# Mutating a nanobody against a Triticinae knottin-like protein

The target is a knottin scorpion toxin-like domain-containing protein from Triticinae.

Target sequence: MESKAILLCLMLILQLGNSIHVEQCRQEASFTSPNCTKATCQSACQKSWGDDVLHVVCRITGITLETCYCIVCA

Starting nanobody, numbered sequentially rather than by an antibody scheme: EVQLQASGGGLVQAGGSLRLSCAASGSTDSIISYAWYRQSPGKERELVAKSKLDSLVYADSVKGRFTISNDAAKNTVDLQMNSLKPEDTAVYYCNAITMTWRGGPAVFGWVWGQGTQVTVSS

Folding the sequences together gives this model.
């Protein structure tokens, strides 16, 4: 029994199982301001990415500054 | 880590109702979206309902009949299924998308529960 053939079969099985369920997500920076709210962040993200926006988050990223991140999944 | 456990499946007559429940445990504050999917024999797994921002998204085939809801106090995500049809027969899976980070790029995960069988007889 050739070990390369067995390894290739195992890799193919793992790749098929891994690829069936995955929506790809990424973060995109939208704006940075002293006042980031869910409402302003969501509006900016939807303007840029439309229906691909799954989630939005305001994070503190500097002294008195927050950055709106768009979580875009497709 | 997050774990999901789906329950509530069973056999029901066409026109009947079932309520599926998905219990979440572990780092549940990392969940950014929850969903129900289903898979019929010989078909690909398909979206039934999901949360997206402040909205809920439903497959066209279930709109008006199915309702997804979240109970944060119980850490459950339910799927109320009304007016069931034989075409709704499938294994139903709950799913969560997770996000974590520590100041660098976010890390995303997909978490699946075990399936629960729903069978709708004519």

Every structure and every effect on binding described here is computed, not measured.

## I32S+S33F

These mutations alter neighbors in the nanobody's CDR1, where I32 lies against target L54 and H55, and S33 against target L54. Predicted binding is sharply reduced, and the mutant has no reliable pose. Shrinking one side chain while enlarging the next may spoil the fit around target L54, but their effects cannot be separated.

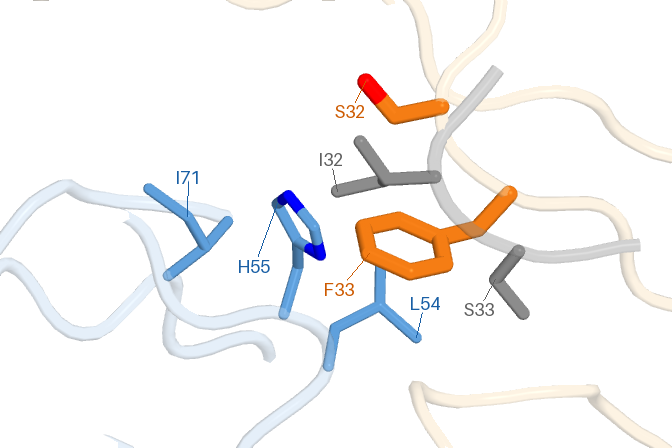
I32S+S33F near target L54, H55 and I71, with old side chains in gray, new ones in orange and target residues in blue. In every panel, a dashed line is a polar contact in that particular model; the discussion ignores those that don't recur across predictions.

## F108L

In CDR3, F108 rests on target C25, R26 and I71. The leucine mutant ranks worse than the parent sequence. L108 keeps the same partners, while nanobody I32 gains target I71 and nanobody M99 gains target H55 and V57. These contacts do not explain the decline.

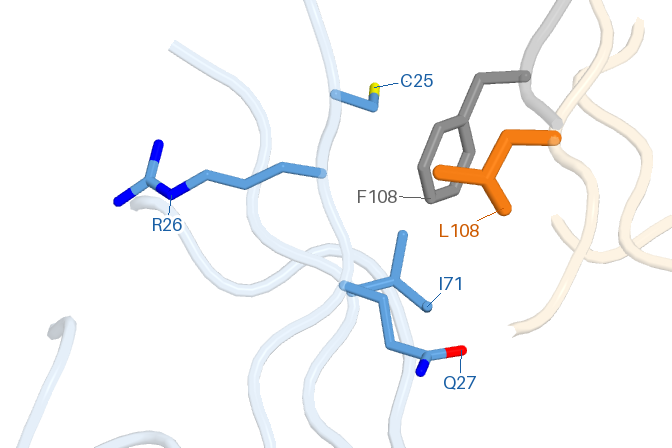
F108L with target C25, R26, Q27 and I71.

## D54S

D54 in CDR2 forms a salt bridge with target K38. With serine here, predicted binding is reduced. S54 only grazes target K38 and Q42, so the charge pair is probably lost with little to replace it.

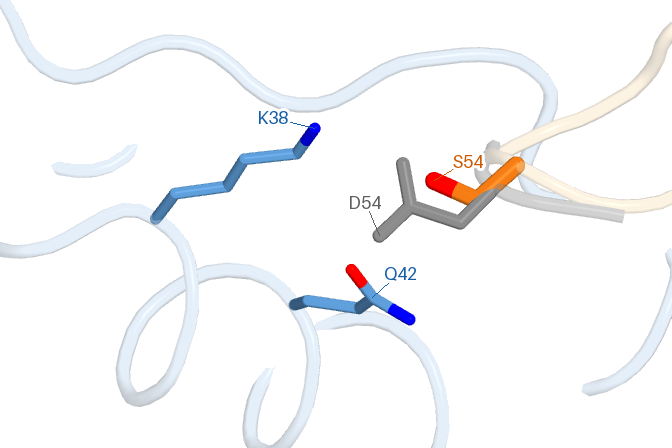
D54S beside target K38 and Q42.

## I32P

Proline replaces the CDR1 isoleucine that contacts target L54 and H55. This mutant ranks far worse and cannot be placed on the target with confidence. Like serine, proline lacks isoleucine's branched hydrophobic side chain, and it may also distort the loop.

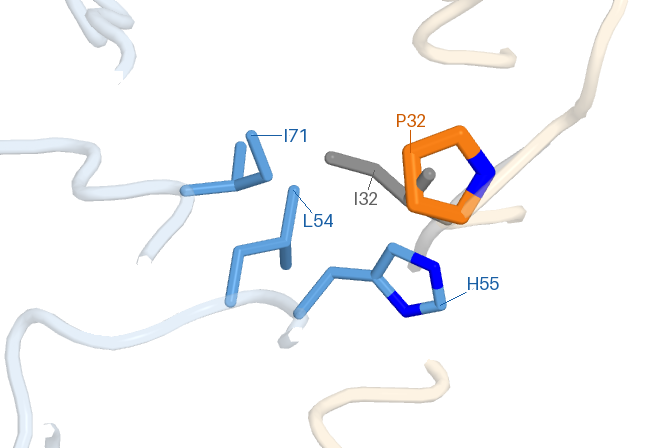
I32P near target L54, H55 and I71.

## A106V

The backbone of A106, in CDR3, makes a hydrogen bond to target Q27. Valine reduces predicted binding. V106 leans against Q27, but the hydrogen bond is gone, suggesting that the branched side chain moves the backbone out of position.

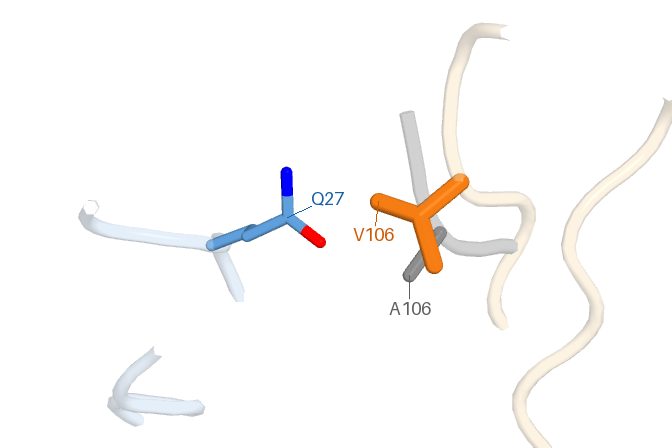
A106V next to target Q27.

## D54Y

Tyrosine takes the place of the CDR2 aspartate paired with target K38. Predicted binding is greatly reduced, and no dependable pose emerges. The mutation removes the charge and adds a ring that may be too bulky beside the target's helix.

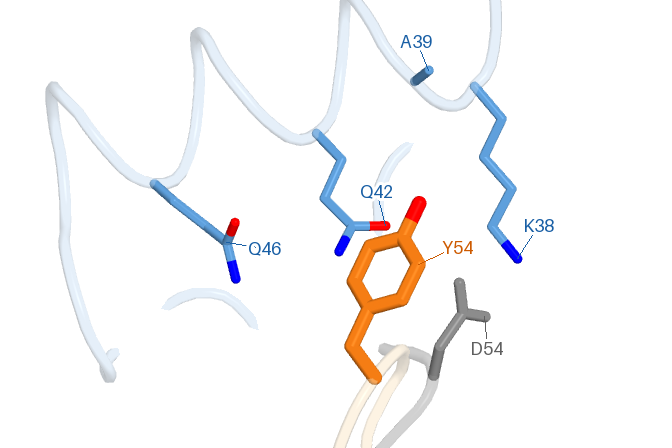
D54Y laid onto the parent's pose, with target K38, A39, Q42 and Q46.

## D54V

The same aspartate, still bridged to target K38 in the parent sequence, becomes valine. The mutant ranks worse. V54 touches target Q42 and Q46, while nanobody L53 loses target Q46 and H55. Nonpolar contact with these glutamines seems a poor trade for the salt bridge.

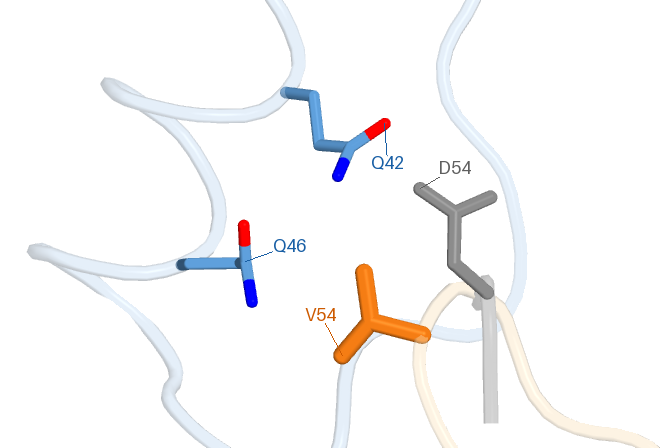
D54V with target Q42 and Q46, the parent laid onto the mutant's pose.

## F108N

Asparagine replaces the CDR3 ring that covers target C25, R26 and I71. The result ranks far worse, with no trustworthy model of the complex. A small polar amide is probably ill suited to this largely nonpolar contact, which leucine can still make.

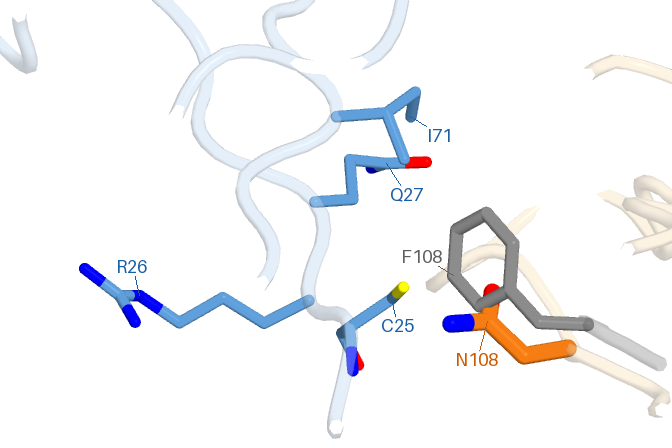
F108N among target C25, R26, Q27 and I71.

## I97F+G104A

Both mutations fall in CDR3, where I97 contacts target L54 and G104 has no lasting partner. Predicted binding is strongly reduced, and the pose becomes uncertain. Phenylalanine may crowd target L54, or alanine may restrict the loop; the pair does not reveal which.

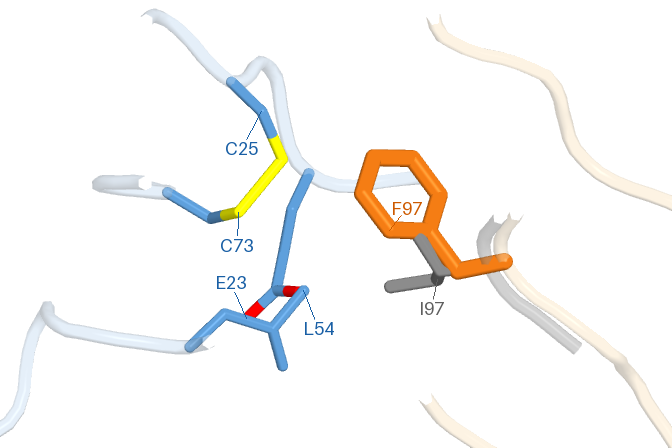
I97F near target E23, C25, L54 and C73.

## K50Y+I97V

K50 in CDR2 forms a salt bridge with target E23, and I97 in CDR3 sits against target L54. Mutated together, they rank far worse and yield no convincing pose. Tyrosine cannot supply the positive charge and valine offers less hydrophobic surface, so either could be responsible.

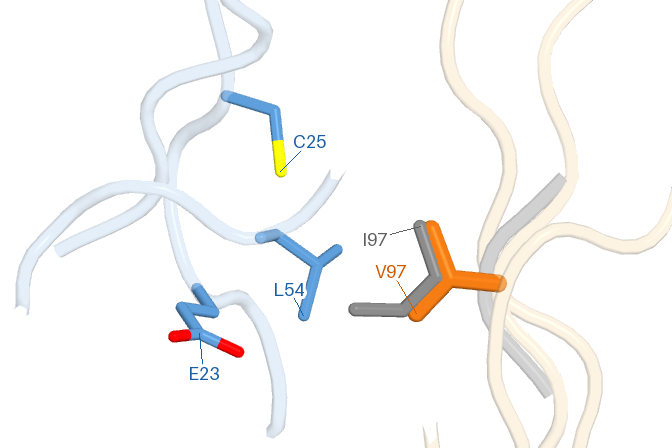
I97V in the mutant laid onto the parent's pose, with target E23, C25 and L54.

## L53V+P105T

Nanobody L53, in CDR2, contacts target Q42, Q46, V53, L54 and H55, and shares a backbone hydrogen bond with target L54. P105 in CDR3 just brushes target Q27. Predicted binding is improved, and this mutant becomes the parent sequence.

The new valine keeps the backbone bond and nestles against target Q42, V53 and V56, while T105 still hardly reaches Q27. Nanobody D54 now rests on target Q42, and the backbones of nanobody G103 and G104 gain hydrogen bonds to target R59 and Q27, respectively. Valine may suit the strand-like backbone pairing, and removing proline may let CDR3 settle closer, but neither mutation is tested alone.

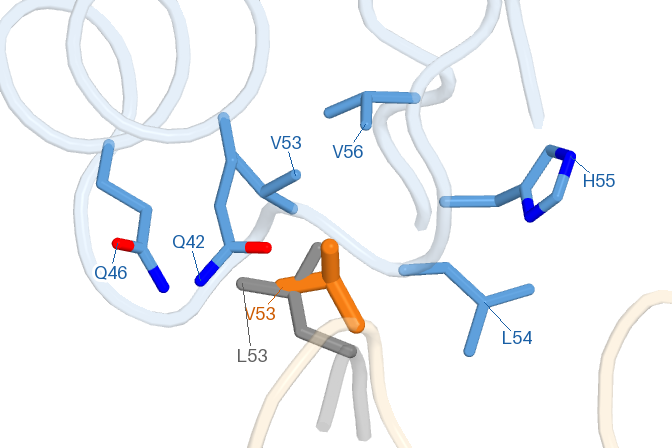
L53V among target Q42, Q46, V53, L54, H55 and V56.

## W101E+G104Y

In CDR3 of the new parent sequence, W101 lies on target R59 and Y69, and the G104 backbone bonds to target Q27. The double mutant ranks far worse and has no credible pose. Glutamate could in principle pair with R59, but lacks tryptophan's broad surface. The tyrosine may also contribute.

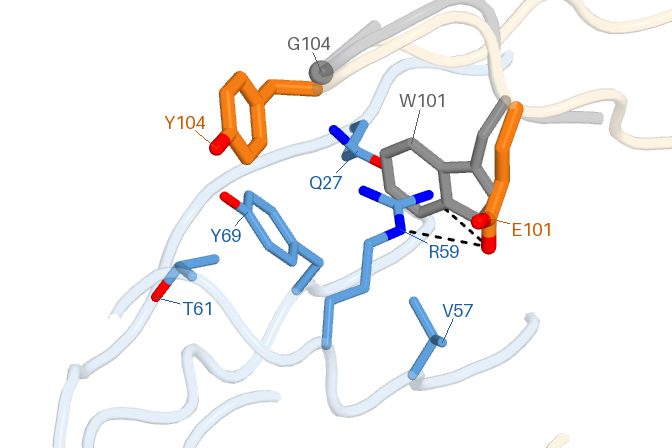
W101E+G104Y with target Q27, V57, R59, T61 and Y69.

## F108L on the L53V+P105T parent

F108 in CDR3 still covers target C25, R26 and I71. With leucine, predicted binding is essentially unchanged, and the parent sequence stays. L108 holds C25 and I71 but loses R26, while nanobody M99 gains target H55. Leucine seems an adequate hydrophobic substitute here, though the contacts do not show why it costs more in the starting design.

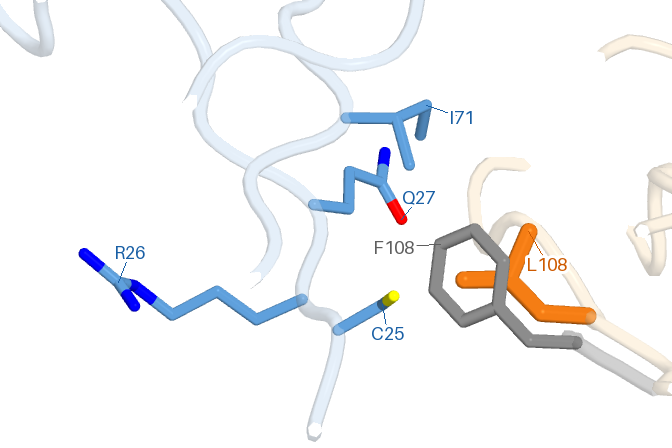
F108L in the L53V+P105T parent, with target C25, R26, Q27 and I71.

## W101D

Only the CDR3 tryptophan lying on target R59 and Y69 changes this time. Predicted binding is severely reduced, leaving no well-defined pose. Both mutants with an acid here fare badly, which suggests that a negative charge near R59 cannot replace aromatic packing against the arginine and tyrosine.

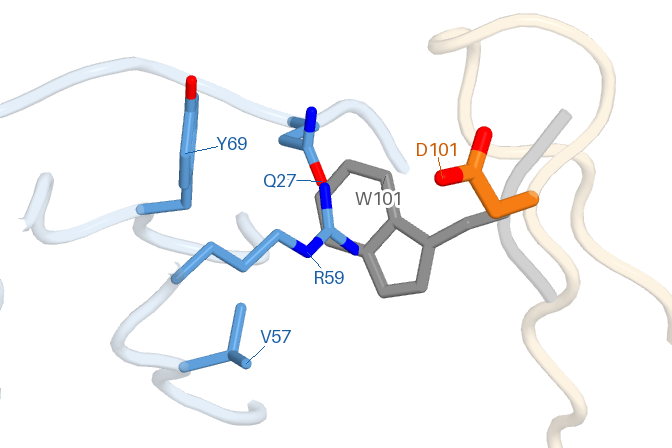
W101D near target Q27, V57, R59 and Y69.

## D54Q

In the current parent sequence, CDR2 D54 leans on target Q42 and no longer bridges to target K38. Glutamine ranks about the same and is not kept. Q54 contacts target Q42 and Q46 and hydrogen bonds to the latter. The charge now appears dispensable, although the new bond brings no net gain.

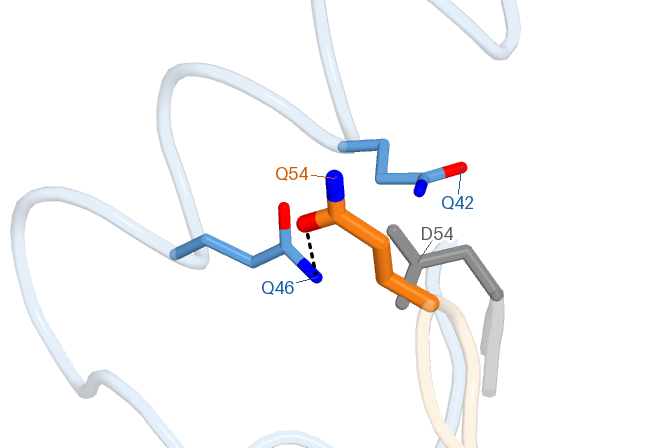
D54Q beside target Q42 and Q46.

## G104L

G104 in CDR3 reaches target Q27 through a backbone hydrogen bond. Leucine leaves predicted binding much as it was, so glycine stays. L104 preserves the bond, which needs no side chain. This position evidently has room for some bulk, hinting that the partner mutations matter more in the earlier pairs involving G104.

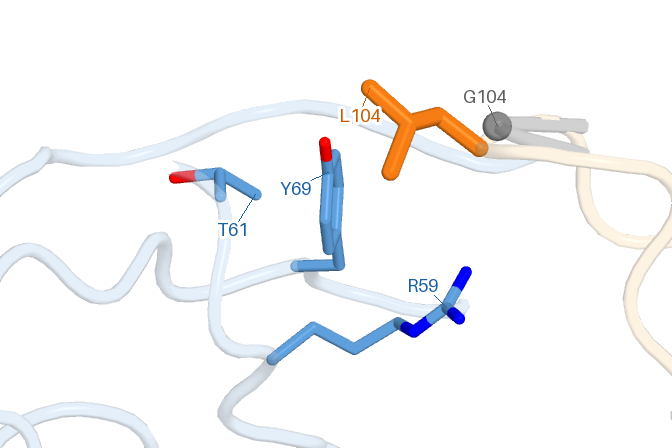
G104L with target R59, T61 and Y69.

## D54S on the L53V+P105T parent

Serine replaces the CDR2 aspartate that now rests on target Q42. The mutant ranks better and becomes the parent sequence. S54 hydrogen bonds to target Q46, while nanobody R45 loses contact with target I20.

The same mutation ranks worse in the starting design, probably because there it sacrifices a salt bridge. Glutamine also bonds to Q46 without improving the prediction, so serine's small size may matter more than the bond.

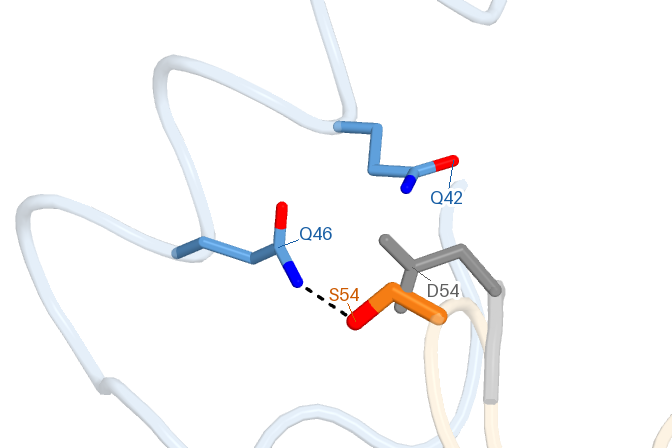
D54S in the L53V+P105T parent, beside target Q42 and Q46.

## S55G

S55 in CDR2 makes no persistent contact with the target. Glycine improves predicted binding and is carried forward. G55 has no steady partner either, but nanobody K52 gains contact with target L54, and the backbone of nanobody V53 bonds to target Q42. The bond from nanobody S54 to target Q46 disappears. Glycine's backbone freedom probably lets the turn seat its neighbors better.

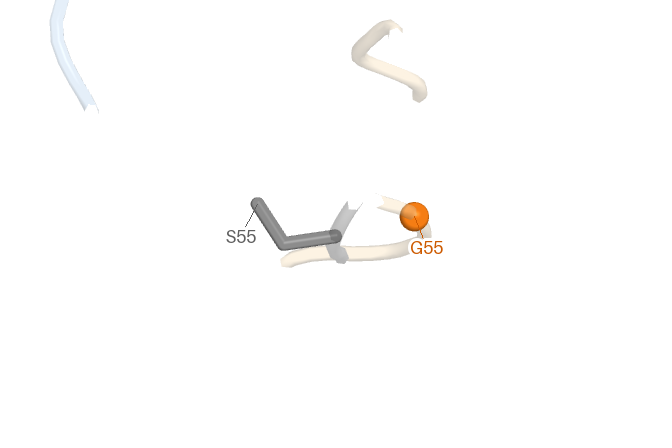
S55G, with no target residue near enough to be drawn.

## The final design

The best design carries L53V+D54S+S55G+P105T. It ranks far better than the starting nanobody, and its interface is predicted with confidence.

Final sequence: EVQLQASGGGLVQAGGSLRLSCAASGSTDSIISYAWYRQSPGKERELVAKSKVSGLVYADSVKGRFTISNDAAKNTVDLQMNSLKPEDTAVYYCNAITMTWRGGTAVFGWVWGQGTQVTVSS

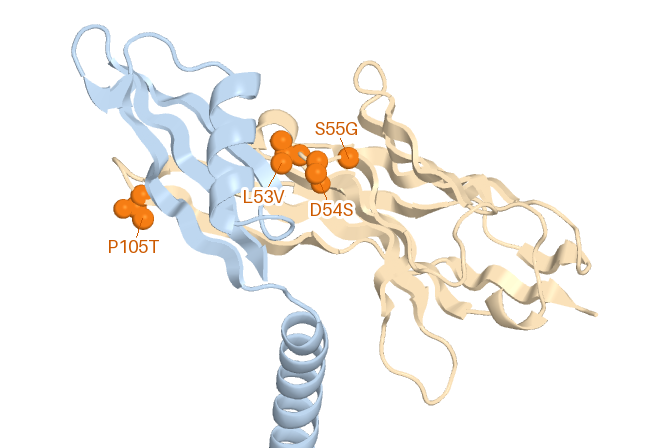
The final complex, with the target in pale blue, the nanobody in pale orange and side chains that differ from the start as orange spheres.

## What the predictions favor against this target

The modelled interface gathers around target L54, which meets nanobody I32, S33, K52, V53 and I97. The predictions favor keeping isoleucine at 32 and 97, and lysine at 50 opposite target E23, although 50 and 97 are mutated only in pairs.

In CDR2, they favor compact residues: V53, whose backbone pairs with target L54, a small polar S54 and a flexible G55. Aspartate at 54 is preferred only while it bridges to target K38.

CDR3 supplies large hydrophobic side chains. W101 covers target V57, R59 and Y69, and F108 covers target C25, R26 and I71, where leucine at best breaks even. Nanobody M99 on target I71 and W110 on target V22 and E23 extend this surface but are untested. The loop's backbone matters too, with G103 bonding to target R59, and G104 and A106 to target Q27, in a design with threonine rather than proline at 105.

The predictions argue against proline at nanobody position 32, tyrosine or valine at 54 in the starting design, acids at 101, valine at 106 and asparagine at 108. They also favor revisiting a position once its neighbors change, since the same side chain can rank worse in one parent sequence and better in the next.